# Designing a minibinder against a Christiangramia pentapeptide repeat protein

An exposed strand beside hydrophobic side chains poses a double chemical problem. The strand's polar backbone needs hydrogen-bond partners once water is displaced, while the neighbouring rings and aliphatic groups need a closely fitting nonpolar cover. The site on this target, a pentapeptide repeat-containing protein from Christiangramia, presented both demands.

Target sequence: MGLSFDQCEMFGFNFKAQNGIFDHSSFYKVRLPGFQAQNCSFKNVDFTEAILKEAHFKGSDFTNAIFERTELEKADLLNTSNLRLDPEVNLIKQAKLDLEALPGLLTKFSLNIKQ

Starting minibinder, 94 residues: SNFRLEVDYGEDEDDVIVVEFDPDDLDAAEKALEEAEKKLKKTKKLSEEEKEKLLKFIKKPVYSVLFQKVLKDPELKKKFEKYLESVIEALKEN

The predicted pose of the binder on its target:
Amino acid sequence: MGLSFDQCEMFGFNFKAQNGIFDHSSFYKVRLPGFQAQNCSFKNVDFTEAILKEAHFKGSDFTNAIFERTELEKADLLNTSNLRLDPEVNLIKQAKLDLEALPGLLTKFSLNIKQ
Amino acid sequence: SNFRLEVDYGEDEDDVIVVEFDPDDLDAAEKALEEAEKKLKKTKKLSEEEKEKLLKFIKKPVYSVLFQKVLKDPELKKKFEKYLESVIEALKEN
């Protein structure tokens, strides 16, 4: 069962969430610059073509989330878990990342990374 | 930690819906949703269609949190029964 958040004209405004669960939702093409979602779960969420510039995702879980053509410039992604996205097809300039998140940006290369 | 969702739906400082509750307290969650619905019904800044969509948007993450708690706590499971129809409706994808 999933939730759809792709109604950005209806929500032409911001929202903030803490400790929420958005698992299996779609954020397809949503426009939420500055979206605040600290310590939230986004397991199996579709962020394809979402605009999330300067979003605050600190502490959030992205297990099996989909990022395709997602705008995440300057997003705070510190202390996130299971972040996997291709930097060549997503906009992540100046995003804040832990070093531990970097292997998830390289998955398309099938590297053998020992930690 | 409390669930918290804040939605700004207008330009005035008071044009905000706040839903906040302890996920272990199902009655608090119900009250928070009732207050959100009451406020949305009163505003003239949103169409009836927008109110319905916003209320649906608010209910889904709330019931997702409550459902996860119920799966892990048998006592909450007993209380959950009175919300079951609402959870099913809120999680529908139609």
């Amino acid at each position: 069962m999933g939730l759809s958040f792709d109604q950005c004209e209806m929500f032409g405004f911001n929202f903030k969430a803490q400790n929420g669960i958005f698992d299996h939702s779609s954020f397809y093409k949503v426009r939420l610059p500055g979206f605040q979602a600290q310590n939230c779960s986004f397991k199996n969420v579709d962020f394809t073509e979402a605009i999330l510039k300067e979003a605050h995702f600190k502490g959030s879980d992205f297990t099996n989330a989909i990022f395709e053509r997602t705008e995440l410039e300057k997003a705070d992604l510190l202390n996130t878990s299971n972040l996997r996205l291709d930097p060549e097809v997503n906009l992540i300039k100046q995003a804040k990342l832990d070093l531990e998140a970097l292997p998830g940006l390289l998955t398309k290369f099938s590297l053998n990374i020992k930690q | 930690s409390n669930f918290r969702l804040e939605v700004d739906y207008g330009e005035d400082e008071d044009d905000v819906i706040v839903v906040e509750f302890d996920p272990d307290d199902l009655d608090a969650a119900e009250k928070a949703l009732e207050e959100a619905e009451k406020k949305l019904k009163k505003t003239k800044k949103l169409s009836e269609e927008e109110k319905e969509k916003l209320l649906k948007f608010i209910k889904k993450p709330v019931y997702s949190v409550l459902f996860q708690k119920v799966l892990k706590d048998p006592e909450l499971k007993k209380k959950f029964e009175k919300y079951l129809e609402s959870v099913i409706e809120a999680l529908k994808e139609n």

All structures and outcomes here were computed, and none was confirmed by experiment.

In the starting design, the binder's first strand paired with the target's backbone at Asn14, Lys16 and Gln18. Its second helix lay across target residues including Phe13, Phe15, Ile21 and Phe22, and its third helix reached the target's N-terminus. Each mutant was made from, and compared with, the best design so far, called the baseline.

(1) F3P, L5K and E50D together made the modelled interaction far weaker. Binder Phe3 had rested against target Gly20 and binder Leu5 against target Phe15, while binder Glu50 had no consistent partner. The mutant could not be placed reliably on the target. Proline lacks a backbone NH and lysine brings charge to a nonpolar contact, so either strand substitution could have been responsible. The starting design remained the baseline.

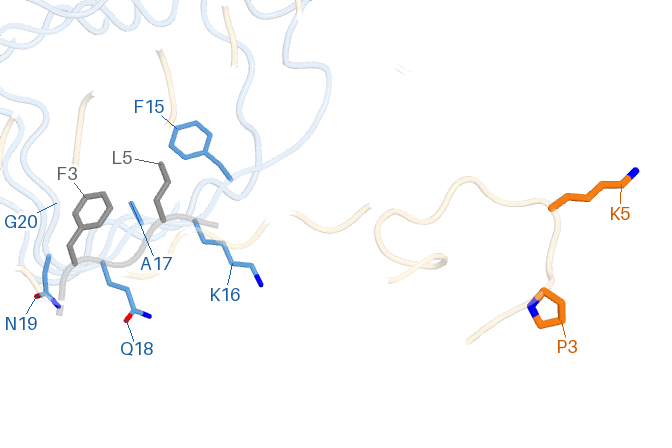
L5K and F3P laid onto the earlier pose near target Phe15 to Gly20, with old side chains gray, new ones orange and target residues blue. These views use one predicted model apiece and draw its polar contacts as dashes; a bond that most other predictions lack is treated as absent in the text.

(2) D8P was predicted to bind better. Binder Asp8, at the end of the first strand, had formed a backbone hydrogen bond with target Asn14, whereas proline only grazed target Asn14 and Phe15. These contacts did not explain the gain, although proline's ring may have restrained the strand end usefully. Pro8 entered the baseline.

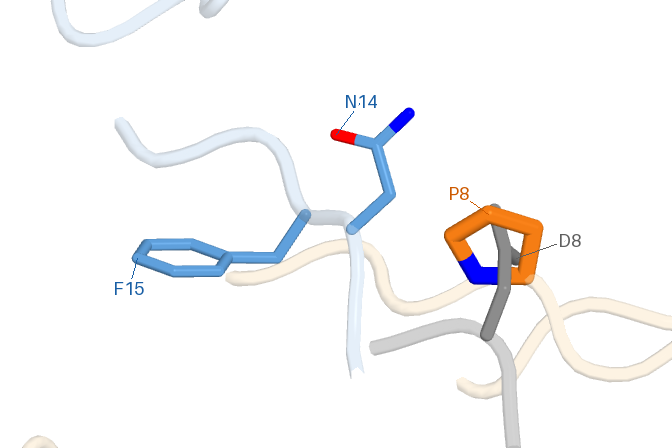
D8P beside target Asn14 and Phe15.

(3) With F57S, predicted affinity fell sharply. Binder Phe57 had projected from the second helix onto target Phe13 and Phe15, and with serine no dependable binding arrangement emerged. A small hydroxyl side chain presumably could not replace the broad nonpolar surface that had met those rings. Phe57 was retained.

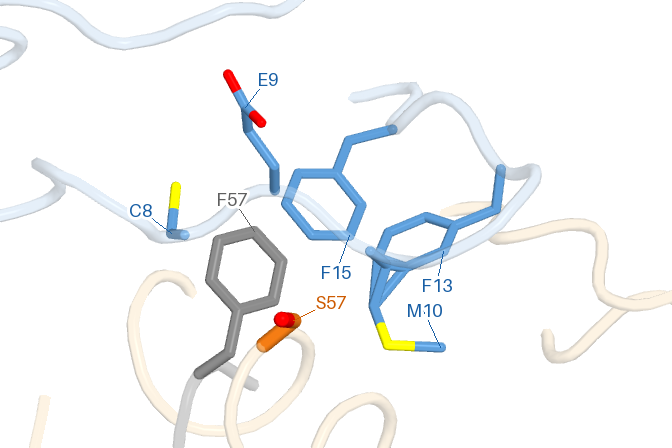
F57S near target Met10, Phe13 and Phe15.

(4) P61L, Q68N and L71K greatly improved the modelled interface. Binder Leu61 lay against target Phe5 and Phe22, as proline had; binder Asn68 kept glutamine's contact with target Ile21; and binder position 71 still had no regular partner. Elsewhere, binder Lys60 gained a hydrogen bond to the backbone of target Ser4, and binder Ile88 and Leu91 reached target Leu3, although some contacts with target Met1, Phe13 and Ile21 disappeared. Replacing proline with leucine plausibly regularized the helix while suiting the aromatic patch, but its contribution was not isolated. All three substitutions were carried forward.

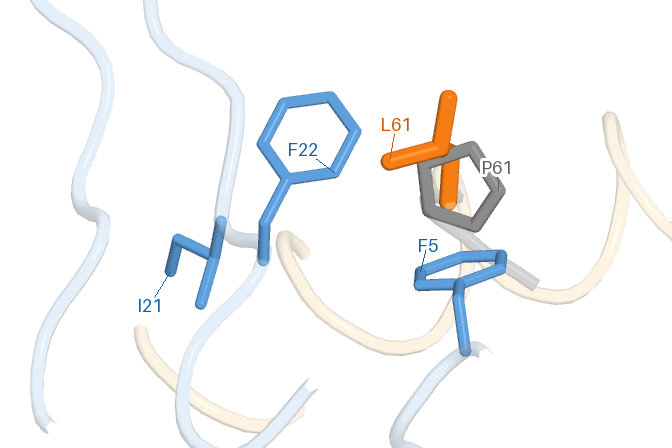
P61L with target Phe5, Ile21 and Phe22.

(5) The mutant carrying K56S, F57Y and V65T was predicted to bind much worse. Binder position 56 had no lasting contact in either form. Binder Tyr57 kept target Phe15 but exchanged target Phe5 for Cys8 and Phe13. Binder Thr65 gained hydrogen bonding to the backbone of target Ile21 but lost valine's contact with target Gly20, and binder Leu61 left target Phe22. Adding hydroxyls to this nonpolar face may have disturbed more packing than the new bonds repaid. The baseline stood.

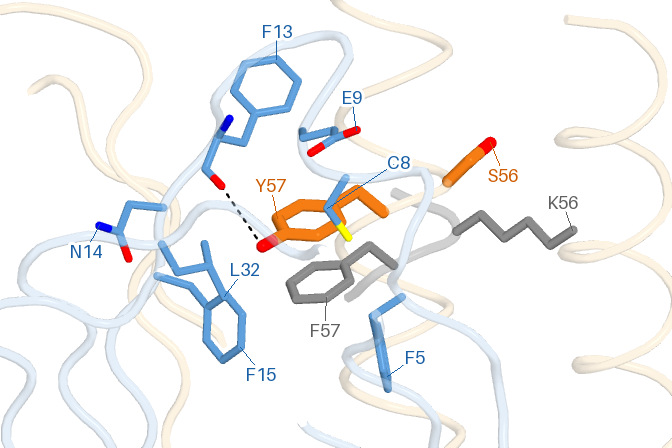
F57Y and K56S near target Phe5, Cys8, Phe13 and Phe15.

(6) K60A was predicted to weaken binding. Binder Lys60 had leaned on target Leu3 and Phe5, hydrogen-bonded to the backbone of target Ser4 and formed a salt bridge with target Glu9. Alanine kept only the Leu3 contact, and the binder's third helix lost its hold on that same target residue. Lysine probably suited this spot because it combines a long nonpolar stem with a charged tip. It stayed in the baseline.

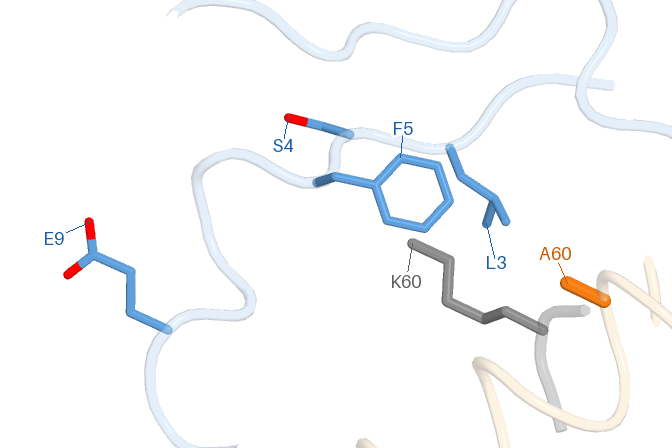
K60A beside target Leu3, Ser4, Phe5 and Glu9.

(7) After E6Q, L61Y and S64A, the modelled interface deteriorated severely. Binder Glu6 had paired through its backbone with target Lys16, binder Leu61 had covered target Phe5 and Phe22, and binder Ser64 had brushed target Leu3 and Ile21. The mutant had no trustworthy placement and was dropped. Crowding by tyrosine was one possible cause, though this combination could not establish it.

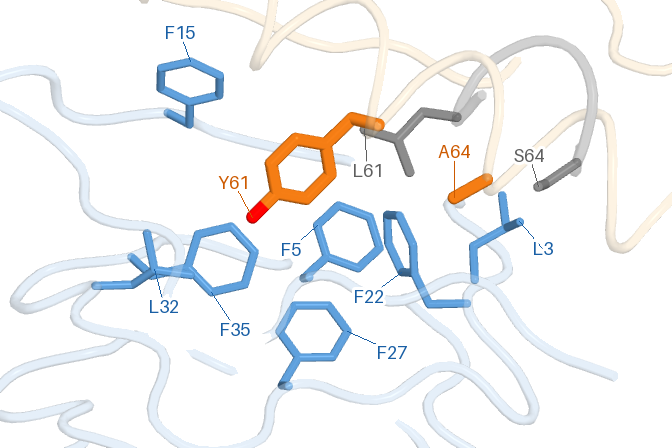
L61Y and S64A near target Leu3, Phe5, Phe15 and Phe22.

(8) L61K alone made the modelled interaction much weaker. Where binder Leu61 had met target Phe5 and Phe22, lysine left the whole binding arrangement uncertain. The likely cost was removing a charged amino group from water and setting it among hydrophobic rings. Lysine had polar partners at neighbouring binder position 60, but one step along a helix turns a side chain by about 100 degrees. Leu61 was kept.

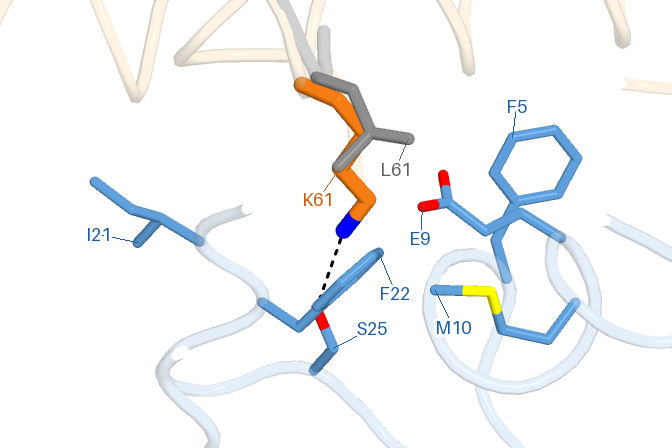
L61K with target Phe5, Ile21 and Phe22.

(9) Predicted affinity fell with V7M. Binder Val7 had only skimmed target Asn14 and Phe15, whereas methionine settled against Phe15. Contacts also appeared with target Phe11 and Asn14, but binder Lys60 lost target Ser4 and Phe5, and binder Ile88 lost target Leu3. The longer side chain may have gained local packing at the expense of the fit elsewhere. Valine remained.

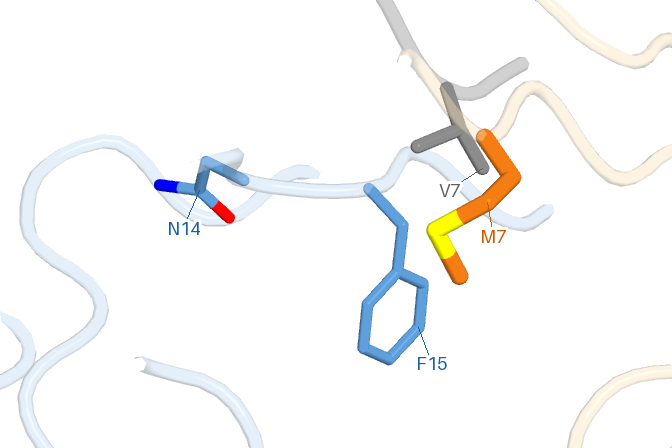
V7M beside target Asn14 and Phe15.

(10) Combining F3R, P8M and F57Y was predicted to weaken binding greatly. In the baseline, binder Phe3 had covered target Gly20, binder Pro8 had lightly touched target Asn14 and Phe15, and binder Phe57 had met target Phe5 and Phe15. No convincing complex was obtained, and nothing was carried forward. F57Y had also appeared in mutant 5, which cast suspicion on its hydroxyl, but other substitutions accompanied it both times.

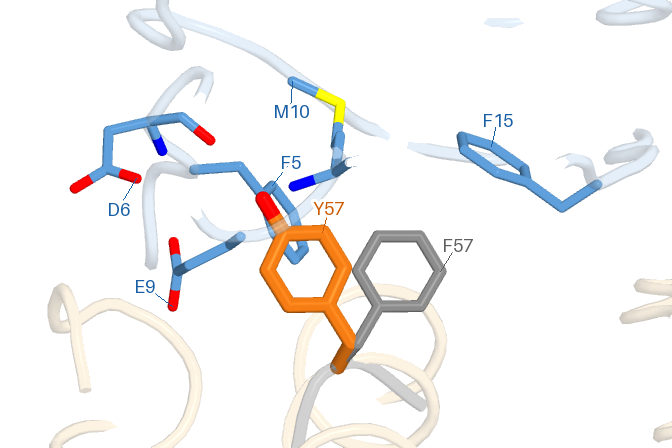
F57Y laid onto the earlier pose near target Phe5, Met10 and Phe15.

(11) L5F, L54I and V65A caused a large fall in predicted affinity. Binder position 5 switched from target Phe15 to Ala17, while binder Ile54 preserved leucine's contact with target Phe13. Binder Ala65 scarcely reached target Ile21, where valine had covered both it and Gly20. Binder Lys60 again lost target Ser4 and Phe5. Extra bulk on the strand or missing bulk on the helix could have unsettled the fit. The baseline was unchanged.

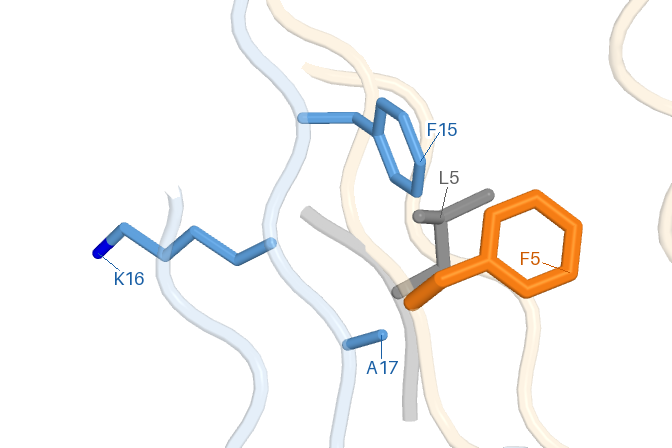
L5F near target Phe15, Lys16 and Ala17.

(12) With E6Y, L61V and V65W, the design was predicted to bind far worse. Binder Tyr6 maintained backbone pairing with target Lys16 and added packing against it. Binder Val61 kept target Phe5 and Phe22 and added Leu3, and binder Trp65 stayed on target Gly20 and Ile21. These local contacts did not explain the drop. Losses elsewhere, between binder Lys60 and target Phe5 and between the third helix and target Leu3, suggested poorer overall seating. The mutant was set aside.

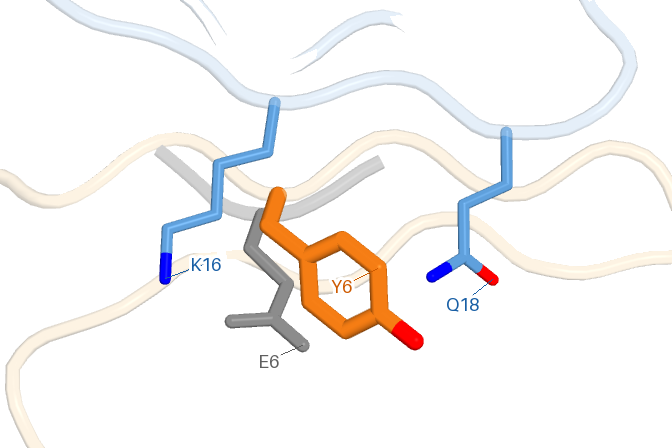
E6Y beside target Lys16 and Gln18.

(13) L61Y by itself made the modelled interface deteriorate sharply. The packing of binder Leu61 against target Phe5 and Phe22 gave way to an unresolved binding arrangement. Tyrosine was therefore sufficient for a loss like that of mutant 7, although this did not show E6Q or S64A to be harmless. Its rigid ring and hydroxyl were probably too large or too polar for the space, so Leu61 stayed.

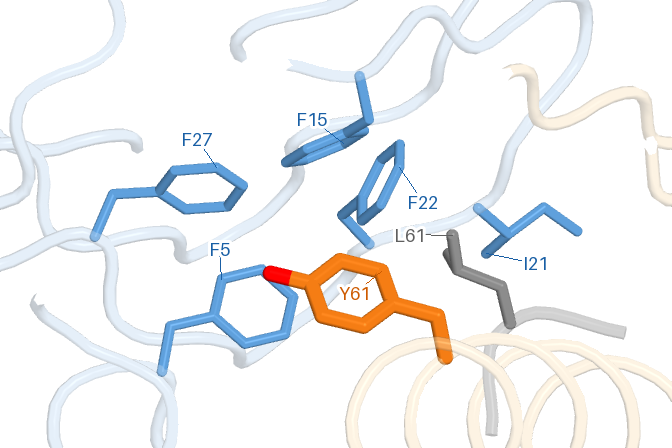
L61Y among target Phe5, Phe15, Phe22 and Phe27.

(14) R4H, L54Y and Y63N left predicted affinity essentially unchanged. Binder His4 preserved arginine's backbone pairing and packing with target Gln18, binder Tyr54 met target Phe13 as leucine had, and binder position 63 remained at the fringe of target Leu3. These positions appeared tolerant, plausibly because backbone bonds and peripheral contacts demand no unique side chain, though opposing effects could have cancelled. The substitutions were not adopted.

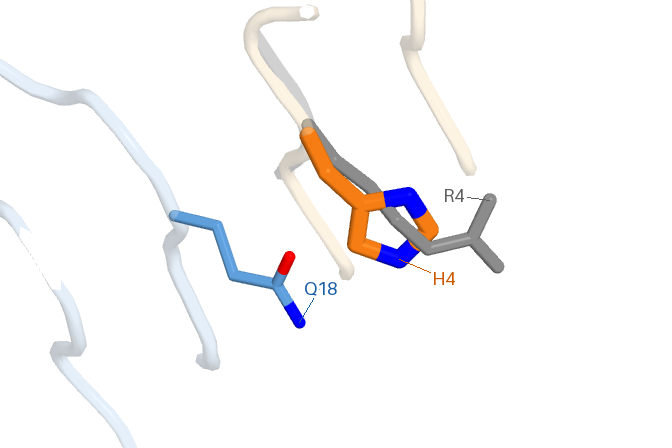
R4H beside target Gln18.

(15) P8S, E48K and A90Y made the modelled interaction stronger. Binder Ser8 restored the backbone hydrogen bond with target Asn14, while binder positions 48 and 90 had no persistent target contact before or after. Binder Tyr9 and Leu46 gained target Phe13, binder Leu5 moved from target Phe15 to Ala17, and binder Leu91 lost target Leu3. Renewed strand pairing may have helped, but Asp8 had also made that bond and fared worse than proline, so the bond alone was an insufficient explanation. All three substitutions joined the baseline, their contributions unseparated.

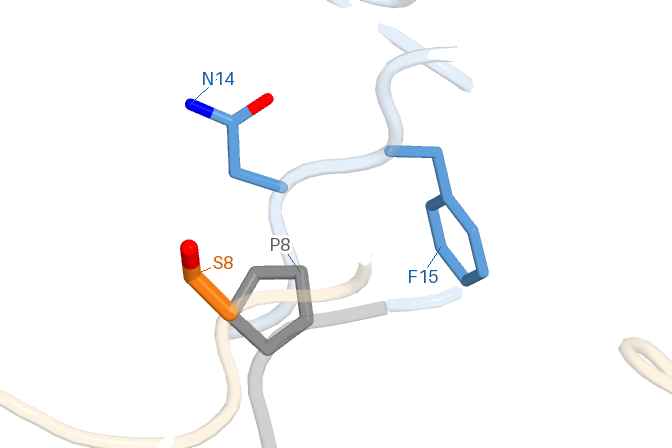
P8S beside target Asn14 and Phe15.

(16) K53I, K60A and N68D lowered predicted affinity. Binder Lys53 had hydrogen-bonded to the backbone of target Glu9 and touched target Met10; isoleucine met target Phe11 instead. Binder Ala60 kept target Leu3 but lost Ser4 and Phe5. Binder Asp68 still touched target Ile21 but lacked asparagine's hydrogen bonds to the backbone of target Ile21 and Asp23, and the binder shifted on the target. Each substitution removed a side-chain hydrogen-bond donor, a plausible shared cause, although K60A had been unfavourable even alone. None was kept.

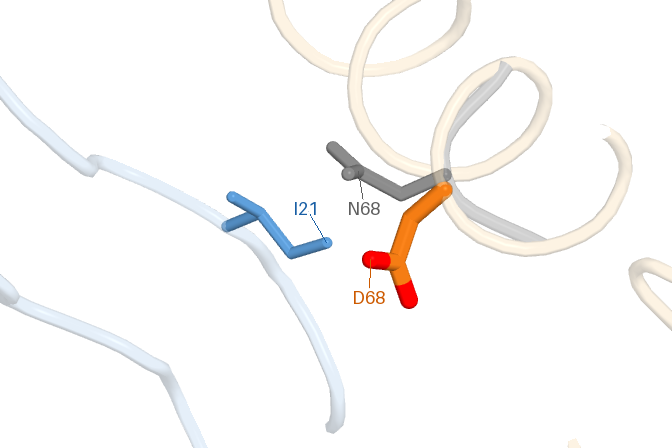
N68D beside target Ile21, with the old binder laid onto the new pose.

The best design was mutant 15, which was predicted to bind far better than the start and had a confidently modelled interface. Its net substitutions were D8S, E48K, P61L, Q68N, L71K and A90Y.

Final sequence: SNFRLEVSYGEDEDDVIVVEFDPDDLDAAEKALEEAEKKLKKTKKLSKEEKEKLLKFIKKLVYSVLFNKVKKDPELKKKFEKYLESVIEYLKEN

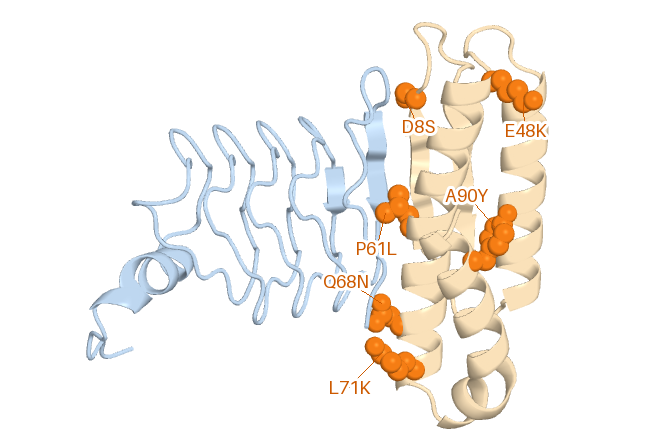
The final complex, with the target pale blue, the binder pale orange and side chains that differ from the start as orange spheres.

The predictions favored a binder that paired a strand with the target's edge and laid a hydrophobic helix face over its phenylalanines. Binder Phe57 and Leu61 were central, supplying a nonpolar ring against target Phe5 and Phe15 and a medium aliphatic side chain against target Phe5 and Phe22. Binder positions 4, 6 and 8 provided backbone pairing, and valine was preferred to methionine at position 7. Around this core, the predictions favored hydrogen-bond donors able to reach the target's backbone, most clearly binder Lys60 and more tentatively Lys53 and Asn68. Support for binder Phe3, Leu5 and Val65 came only from combined substitutions, as did the evidence against Tyr57. The clearest things to avoid in the binder were serine at position 57, lysine or tyrosine at 61, and trimming Lys60 to alanine.